Editing a minibinder against a Caldicellulosiruptor PilT protein domain protein

The starting design is a helical minibinder of 89 residues, set against a mostly helical face of a PilT protein domain protein from Caldicellulosiruptor. All structures and changes in binding here come from computation, not measurement.

Target, possibly one domain of the protein: MEKVWVDTNVILRYLLQDHQEFFQKSQKIMLEAEQGKLKLLVAPITIAKVVWTLESFYKVPRKEIADILSAFICSDGIEAEEGDVVLFALKSYKESNVDFIDAYLSHHMAKLRNNKIFTFDKKHFSRLDMEILNTD

Starting design: MSEKEKKAIEHLVMILGAGSENKEEIIKRLIEADDEEKINIIAEILGISKEKAKKVLEGLEEVAKDESVENDSDIAKKLYKVVAEVEKQ

In silico complex, binder last:
Amino acid sequence: MEKVWVDTNVILRYLLQDHQEFFQKSQKIMLEAEQGKLKLLVAPITIAKVVWTLESFYKVPRKEIADILSAFICSDGIEAEEGDVVLFALKSYKESNVDFIDAYLSHHMAKLRNNKIFTFDKKHFSRLDMEILNTD
Amino acid sequence: MSEKEKKAIEHLVMILGAGSENKEEIIKRLIEADDEEKINIIAEILGISKEKAKKVLEGLEEVAKDESVENDSDIAKKLYKVVAEVEKQ
Repeated sequence: MEKVWVDTNVILRYLLQDHQEFFQKSQKIMLEAEQGKLKLLVAPITIAKVVWTLESFYKVPRKEIADILSAFICSDGIEAEEGDVVLFALKSYKESNVDFIDAYLSHHMAKLRNNKIFTFDKKHFSRLDMEILNTD
Repeated sequence: MSEKEKKAIEHLVMILGAGSENKEEIIKRLIEADDEEKINIIAEILGISKEKAKKVLEGLEEVAKDESVENDSDIAKKLYKVVAEVEKQ
């Protein structure tokens, strides 16, 4: 089965349906993936770009962004790289006032069994159950 | 309990559970509980009936035994779909 990466814009056109031609092309690709004709690979950084664009440019509420993207990456034919970590991050993003990138980072580090971090943004990371290190 | 079943329990709480401050404690309680207590905890954390929680537990155990489920991302995706399907009923 052929595996093909999907970029940010393809996902955005599909979710927003804001450009007729590009939406129709995106929709066709998503239907082929659902039918098992191919697998669509989605990188965590691509999801991060979608979150940022929906939040900052389109002003979509955090809860809606998290729900839509969680359903999207769990769709048939979609294969999200580090998909469990992405889903953890979307849940944290929905429930807490944290950036998606920071949430992803904290869950990724927890999966690797190392939650220690040097940061200048102690307020953000204190919400994410991280051990914040200073040089003592 | 298998490592895959433990991962499925962790993913259920982390991805789908209501916003709880004590997620680690809930995961531990679920791992240690018998089936009846698991059903009660699942019903509470998902905000669903015991009948639906029993179906979620059954689906979780099927994911844990499914040999085609090879990695953490597969576990997460299948659990998300189990809960979504149960909630539609």

On binder helix 1, His11, Met14 and Ile15 gather around target Phe88. In the following loop, the backbones of Gly17 and Gly19 hydrogen-bond to target Lys91 and Glu95, respectively. Binder helix 5 places Ser73 and Ala76 by target Asp84, Lys77 and Tyr80 against target Cys74, and Lys81 opposite target Asp76. Every step edits the working design, meaning the best binder so far.

Step 1. Glutamate 24 and tyrosine 80 both go to alanine. Glu24 sits near the like charge of target Asp129, while Tyr80 rests on target Ser70, Ala71 and Cys74. Computed binding drops sharply, and the edits are discarded. No reliable placement emerges. Losing the ring's broad contact probably outweighs any relief of repulsion, though neither edit is isolated.

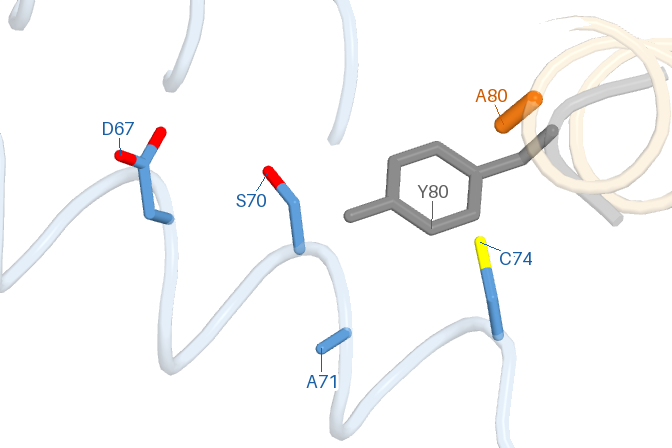
Tyrosine 80 to alanine near target Ser70, Ala71 and Cys74, with the old side chain gray, the new one orange and target residues blue. The close-ups each come from a single predicted structure, whose polar contacts are dashed; the description keeps to bonds found in a majority of the models.

Step 2. The edits are histidine 11 to tyrosine, alanine 18 to proline and glycine 19 to lysine. His11 lies against target Asp84 and Phe88, Ala18 grazes target Lys91 and Glu95, and the Gly19 backbone bonds to that glutamate. The predicted effect is positive, and all three enter the working design. Tyr11 keeps the packing and adds a hydrogen bond to target Asp84. Lys19 lies along target Glu95 and bonds to its backbone, while Pro18 makes no lasting contact but may stiffen the loop. Together they seem to offset the loss of binder Lys23's salt bridge to target Glu95 and binder Asp72's packing on target Asp84.

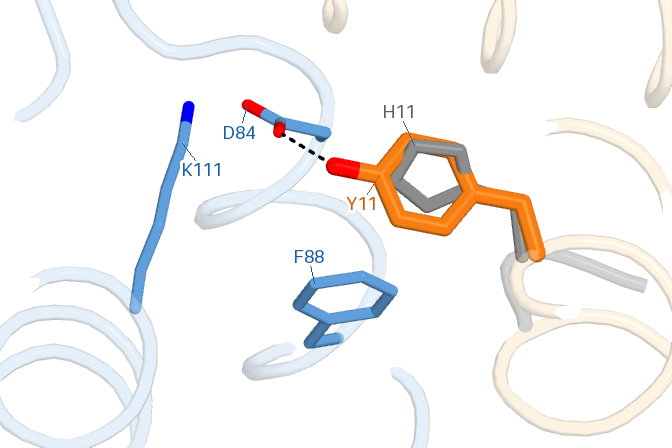
Histidine 11 to tyrosine, beside target Asp84, Phe88 and Lys111.

Step 3. Serine 73, which hydrogen-bonds to the target backbone at Gly83 and Asp84 and to the Asp84 side chain, goes to glutamate. Computed binding goes down, so serine stays. Glu73 gains a salt bridge to target Lys111, but gives up those bonds and brings negative charge near target Glu82 and Asp84, apparently a poor trade.

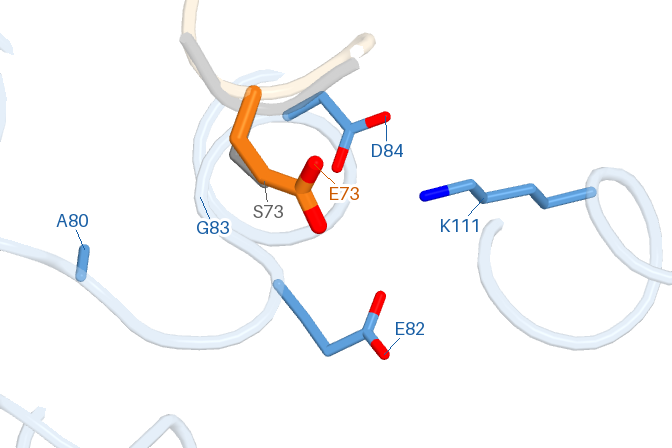
Serine 73 to glutamate, among target Glu82, Gly83, Asp84 and Lys111.

Step 4. This step takes lysine 19 to glutamine, lysine 23 to arginine and alanine 76 to valine. Lys19 engages target Glu95, Lys23 on helix 2 brushes target Lys91, and Ala76 sits against target Asp84. The predicted effect is strongly negative, and nothing is kept. The binder has no dependable pose. Valine branches close to the backbone and may suit helix 5 poorly, but the other edits could contribute.

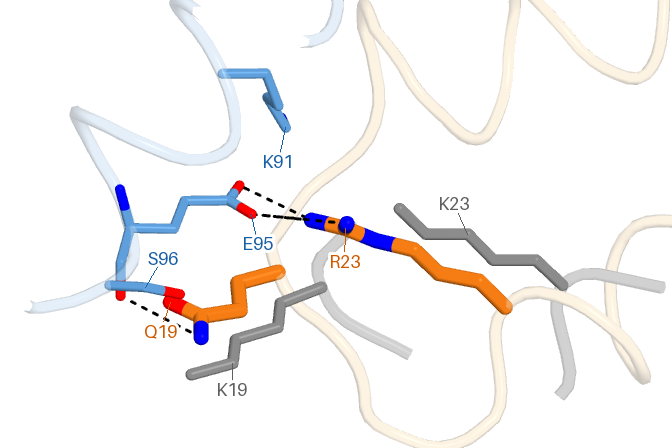
Lysine 19 to glutamine and lysine 23 to arginine, with target Lys91, Glu95 and Ser96.

Step 5. Lysine 77 and tyrosine 80 both go to arginine. Lys77 touches target Cys74 and bonds to the target backbone at Ser75 and Ile78; Tyr80 covers target Ser70, Ala71 and Cys74. Computed binding falls far below that of the working design, which stands. The docking becomes uncertain. As in step 1, Tyr80 is gone, suggesting that a flexible, charged chain is a poor substitute for its ring on this uncharged patch.

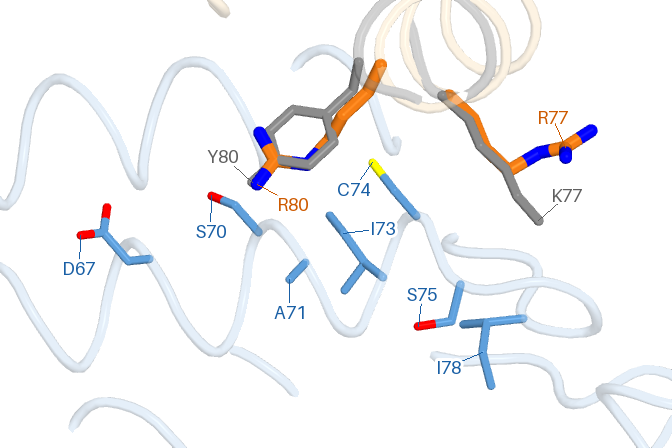
Lysine 77 and tyrosine 80 to arginine, near target Ser70, Ala71, Cys74, Ser75 and Ile78.

Step 6. Alanine 76, resting on target Asp84, goes to isoleucine. The result is a large drop in computed binding, and alanine remains. There is no trustworthy complex to inspect. Isoleucine shares valine's branching at the beta carbon, which may crowd the place where helix 5 meets the target.

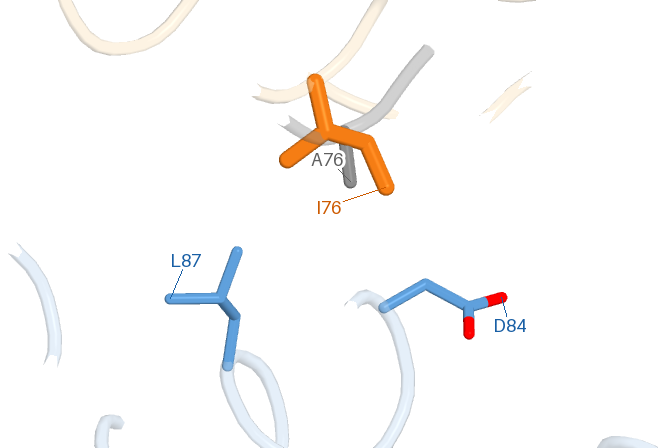
Alanine 76 to isoleucine, next to target Asp84 and Leu87.

Step 7. The edits are isoleucine 15 to arginine, serine 73 to alanine and tyrosine 80 to leucine. Ile15 contacts target Leu87 and Phe88, Ser73 bonds to target Gly83 and Asp84, and Tyr80 lies over target Ser70, Ala71 and Cys74. Computed binding goes down steeply, and the set is dropped. The binder docks differently: Arg15 reaches target Phe88, His107, Ala110 and Lys111, Leu80 moves onto target Leu87, Phe88 and Lys91, and Ala73 merely touches target Gly83. Altering both contact helices probably removes what holds the earlier arrangement.

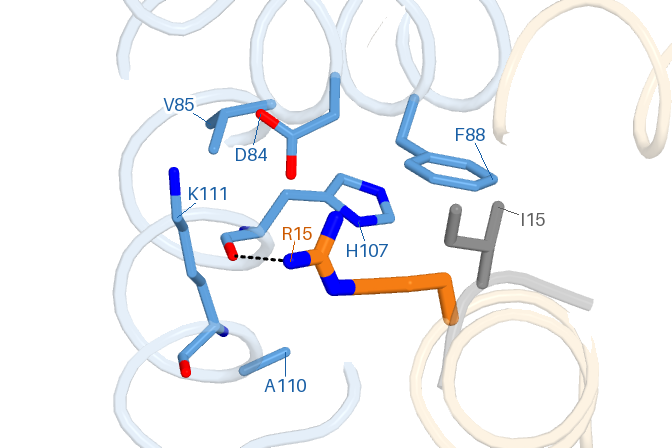
Isoleucine 15 to arginine near target Phe88, His107, Ala110 and Lys111, with the old binder laid onto the new pose.

Step 8. Lysine 77 goes to arginine alone, at the spot where it meets target Cys74 and the target backbone at Ser75 and Ile78. Computed binding is essentially unchanged, and lysine is retained. Arg77 still touches target Cys74 but lacks the backbone bonds. Those bonds therefore look dispensable, and the loss in step 5 points mainly to the Tyr80 edit.

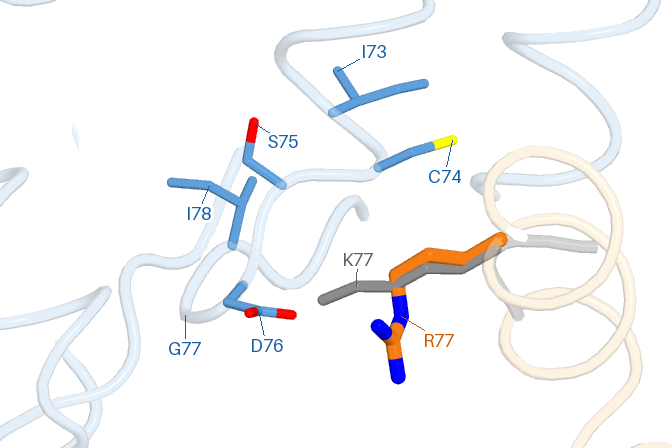
Lysine 77 to arginine, alongside target Cys74, Ser75 and Ile78.

Step 9. Glycine 17 goes to alanine, alanine 76 to valine and tyrosine 80 to phenylalanine. Beforehand, the Gly17 backbone bonds to target Lys91, Ala76 meets target Asp84, and Tyr80 covers target Ser70, Ala71 and Cys74. A large negative effect is predicted, leaving the working design as it is. The binder shifts, bringing Val76 and Phe80 onto target Leu87 and Phe88. Ala17 has no steady contact, binder Tyr11 leaves target Asp84, and binder Ile15 leaves target Leu87. Branching at position 76 is again a suspect, so the value of Tyr80's hydroxyl remains unknown.

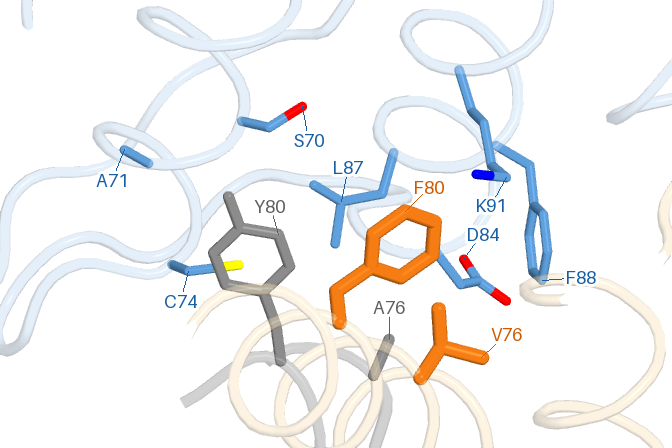
Tyrosine 80 to phenylalanine and alanine 76 to valine, with target Cys74, Asp84, Leu87, Phe88 and Lys91.

Step 10. The edits are isoleucine 39 to valine and alanine 76 to tyrosine. Ile39, on helix 3, has no steady target contact; Ala76 touches target Asp84. Computed binding goes up, and both edits are carried forward. Val39 stays out of the interface, while Tyr76 spreads across target Cys74, Gly83, Asp84 and Leu87. Binder Ser73 switches its hydrogen bonding to target Glu79, which also forms a salt bridge with binder Lys77, and the binder's Lys19 backbone bonds to target Glu95. The wider packing is the likelier cause, although the edits are not separated. Position 76 evidently has room for a flat ring, so shape may explain isoleucine's result better than size.

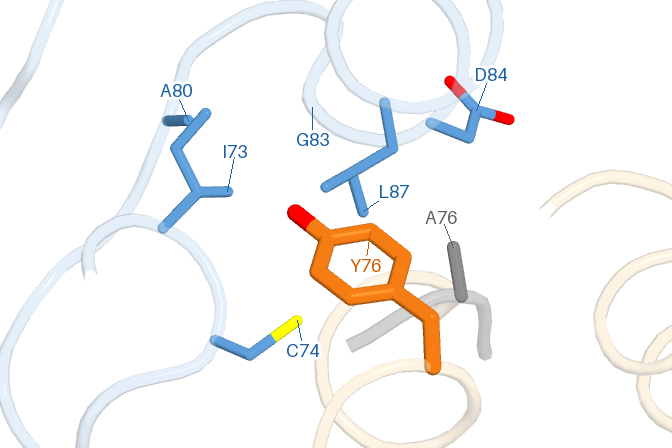
Alanine 76 to tyrosine, among target Cys74, Gly83, Asp84 and Leu87.

Step 11. Lysine 19 goes to histidine and tyrosine 76 to phenylalanine. Lys19 holds target Glu95, and Tyr76 spans target Cys74, Gly83, Asp84 and Leu87. The predicted effect is heavily negative, and neither edit survives. No convincing pose is found. Either Tyr76's hydroxyl or Lys19's positive charge beside the glutamate may matter, but the contacts cannot say which.

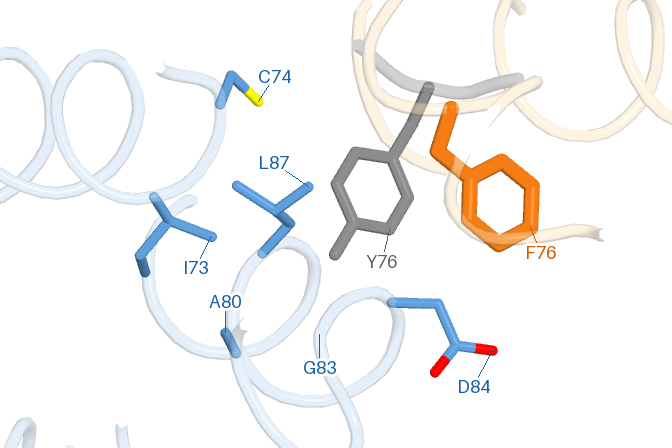
Tyrosine 76 to phenylalanine, with target Cys74, Gly83, Asp84 and Leu87.

Step 12. Lysine 81, salt-bridged to target Asp76, goes to asparagine. Computed binding holds about level, and the working design keeps lysine. Asn81 only skims target Cys74, and the backbone bond from binder Lys19 to target Glu95 disappears. The salt bridge seems to add little, as is common where water competes for the charges.

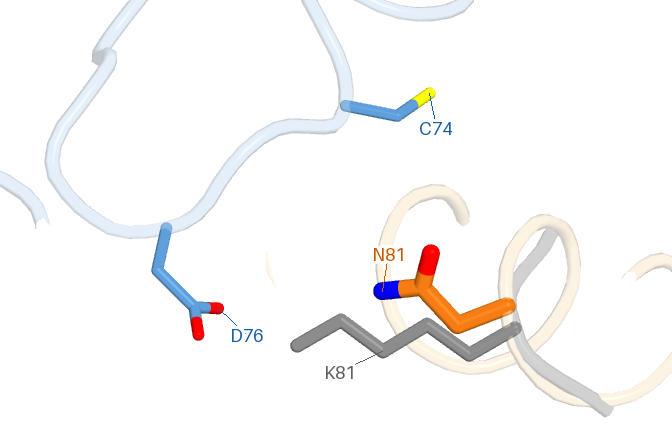
Lysine 81 to asparagine, near target Cys74 and Asp76.

Step 13. The edit is methionine 14 to aspartate, where the methionine leans on target Phe88. Computed binding plunges, so Met14 stays. The binder cannot be placed with confidence. A short, charged side chain is costly to strip of water and probably cannot replace methionine's nonpolar contact with the ring.

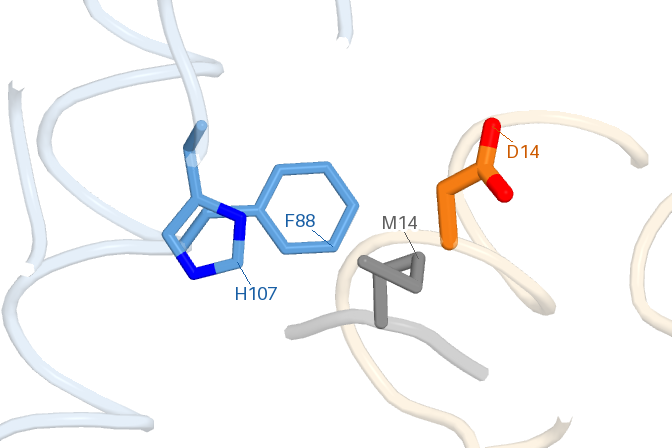
Methionine 14 to aspartate, beside target Phe88 and His107.

Step 14. Lysine 23, in faint contact with target Lys91 and Glu95, goes to glutamine. The predicted effect is negative, and the edit is set aside. Gln23 makes no persistent contact. So small a change in contacts explains little, though longer-range attraction to target Glu95 may be lost.

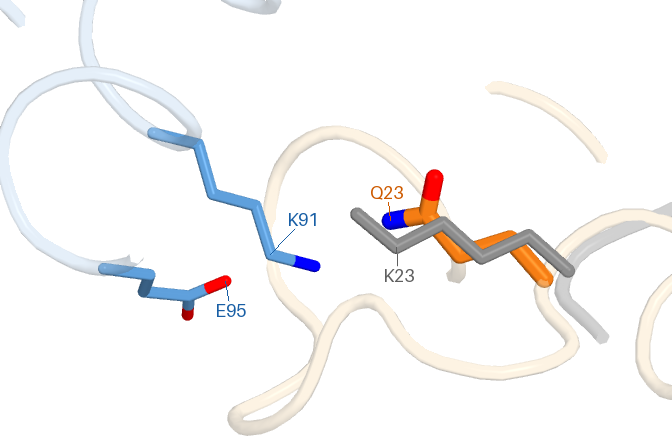
Lysine 23 to glutamine, with target Lys91 and Glu95.

Step 15. Tyrosine 11 goes to arginine, methionine 14 to aspartate and isoleucine 42 to valine. Tyr11 bonds to target Asp84 and shares target Phe88 with Met14; Ile42, on helix 3, has no steady target contact. Computed binding goes far down, and all three are rejected. No reliable complex emerges. Aspartate at position 14 is damaging alone in step 13, so this says little about its companions.

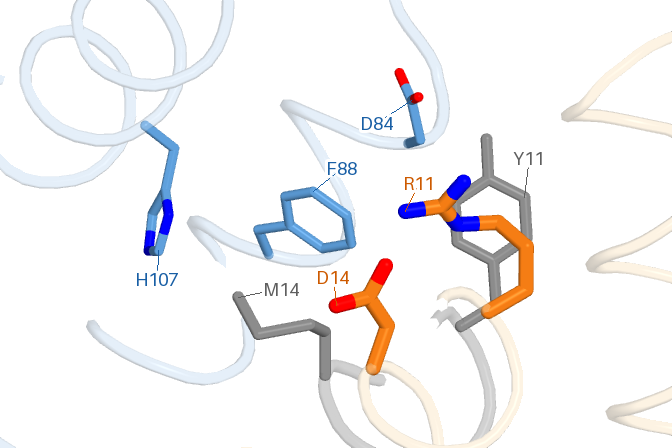
Methionine 14 to aspartate and tyrosine 11 to arginine, laid onto the earlier pose by target Asp84, Phe88 and His107.

Step 16. The edits are tyrosine 11 to lysine and proline 18 to glutamate. Tyr11 sits on target Asp84 and Phe88, while Pro18 lightly brushes target Lys91 and Glu95. With a strongly negative predicted effect, the pair is discarded. The binder's placement is again uncertain. Lysine could in principle pair with target Asp84, but may not make up for the lost ring; a loop loosened by removing proline is another possibility.

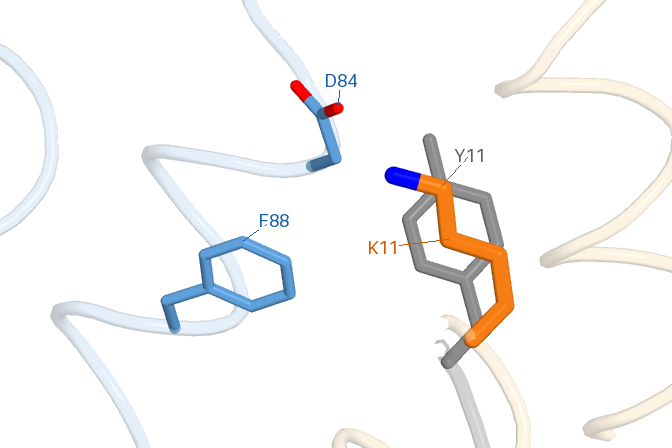
Tyrosine 11 to lysine, laid onto the earlier pose beside target Asp84 and Phe88.

Step 17. Leucine 16, at the end of helix 1 and just within reach of target Lys91, goes to phenylalanine. Computed binding rises, and Phe16 joins the working design. It too only grazes target Lys91, and binder Lys19 loses its backbone bond to target Glu95. The contacts do not explain the gain; better packing within the binder is one guess.

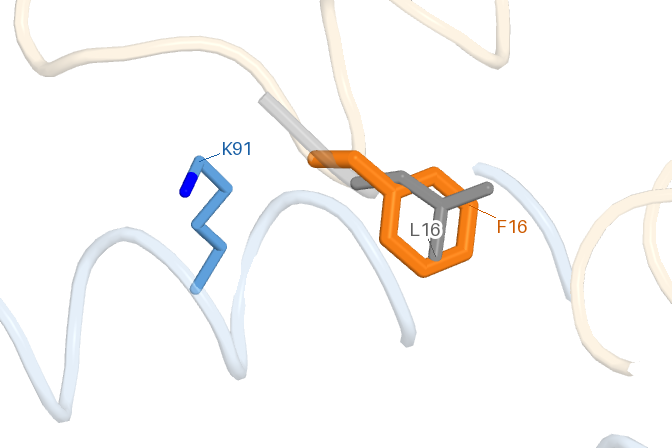
Leucine 16 to phenylalanine, near target Lys91.

Step 18. Glutamate 5 goes to leucine, glycine 17 to isoleucine and isoleucine 27 to proline. Of these, only Gly17 steadily contacts the target, through its backbone bond to target Lys91. Computed binding goes down by a wide margin, and the edits are dropped. Ile17 keeps that bond and the other two remain out of contact, so the interface offers no clear reason. Proline may disrupt helix 2, or the loop may need glycine's flexibility.

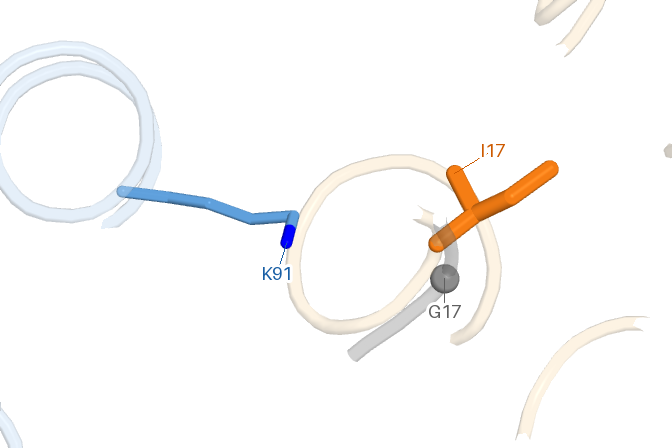
Glycine 17 to isoleucine, next to target Lys91.

The best design overall is the one from step 17, with computed binding far above the start. It carries Tyr11, Phe16, Pro18, Lys19, Val39 and Tyr76, and its interface is predicted with confidence.

Final design: MSEKEKKAIEYLVMIFGPKSENKEEIIKRLIEADDEEKVNIIAEILGISKEKAKKVLEGLEEVAKDESVENDSDIYKKLYKVVAEVEKQ

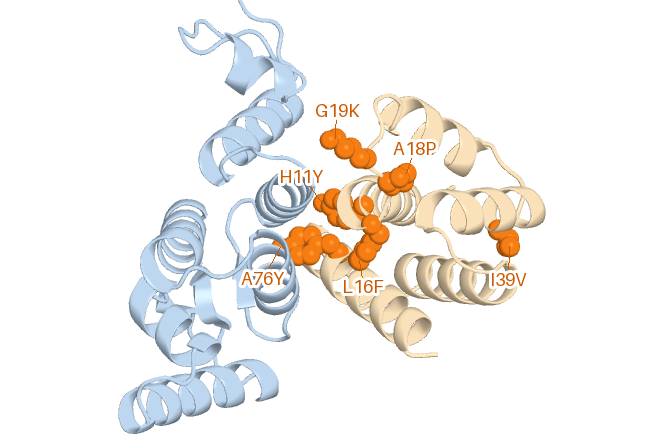
The whole final complex, with the target pale blue, the binder pale orange and side chains that differ from the start as orange spheres.

The predictions favor a binder that covers two neighboring target patches with aromatic and nonpolar side chains. Around target Phe88, they favor binder Met14 and Ile15, together with Tyr11, which also hydrogen-bonds to target Asp84. Around target Cys74, they favor binder Tyr76, reaching to target Leu87, and Tyr80, reaching to target Ser70 and Ala71. Support for the tyrosines and Ile15 comes from combined edits, so their separate shares are uncertain.

At the edges, the favored binder has a small hydrogen-bonding residue at 73, phenylalanine at 16, glycine and proline at 17 and 18, and lysines at 19 and 23 toward target Glu95. Arginine at 77 and asparagine at 81 are tolerated. The predictions argue against acidic residues at binder positions 14 and 73, beta-branched ones at 76 and glutamine at 23, and, less directly, against replacing the interface tyrosines or putting proline inside a helix.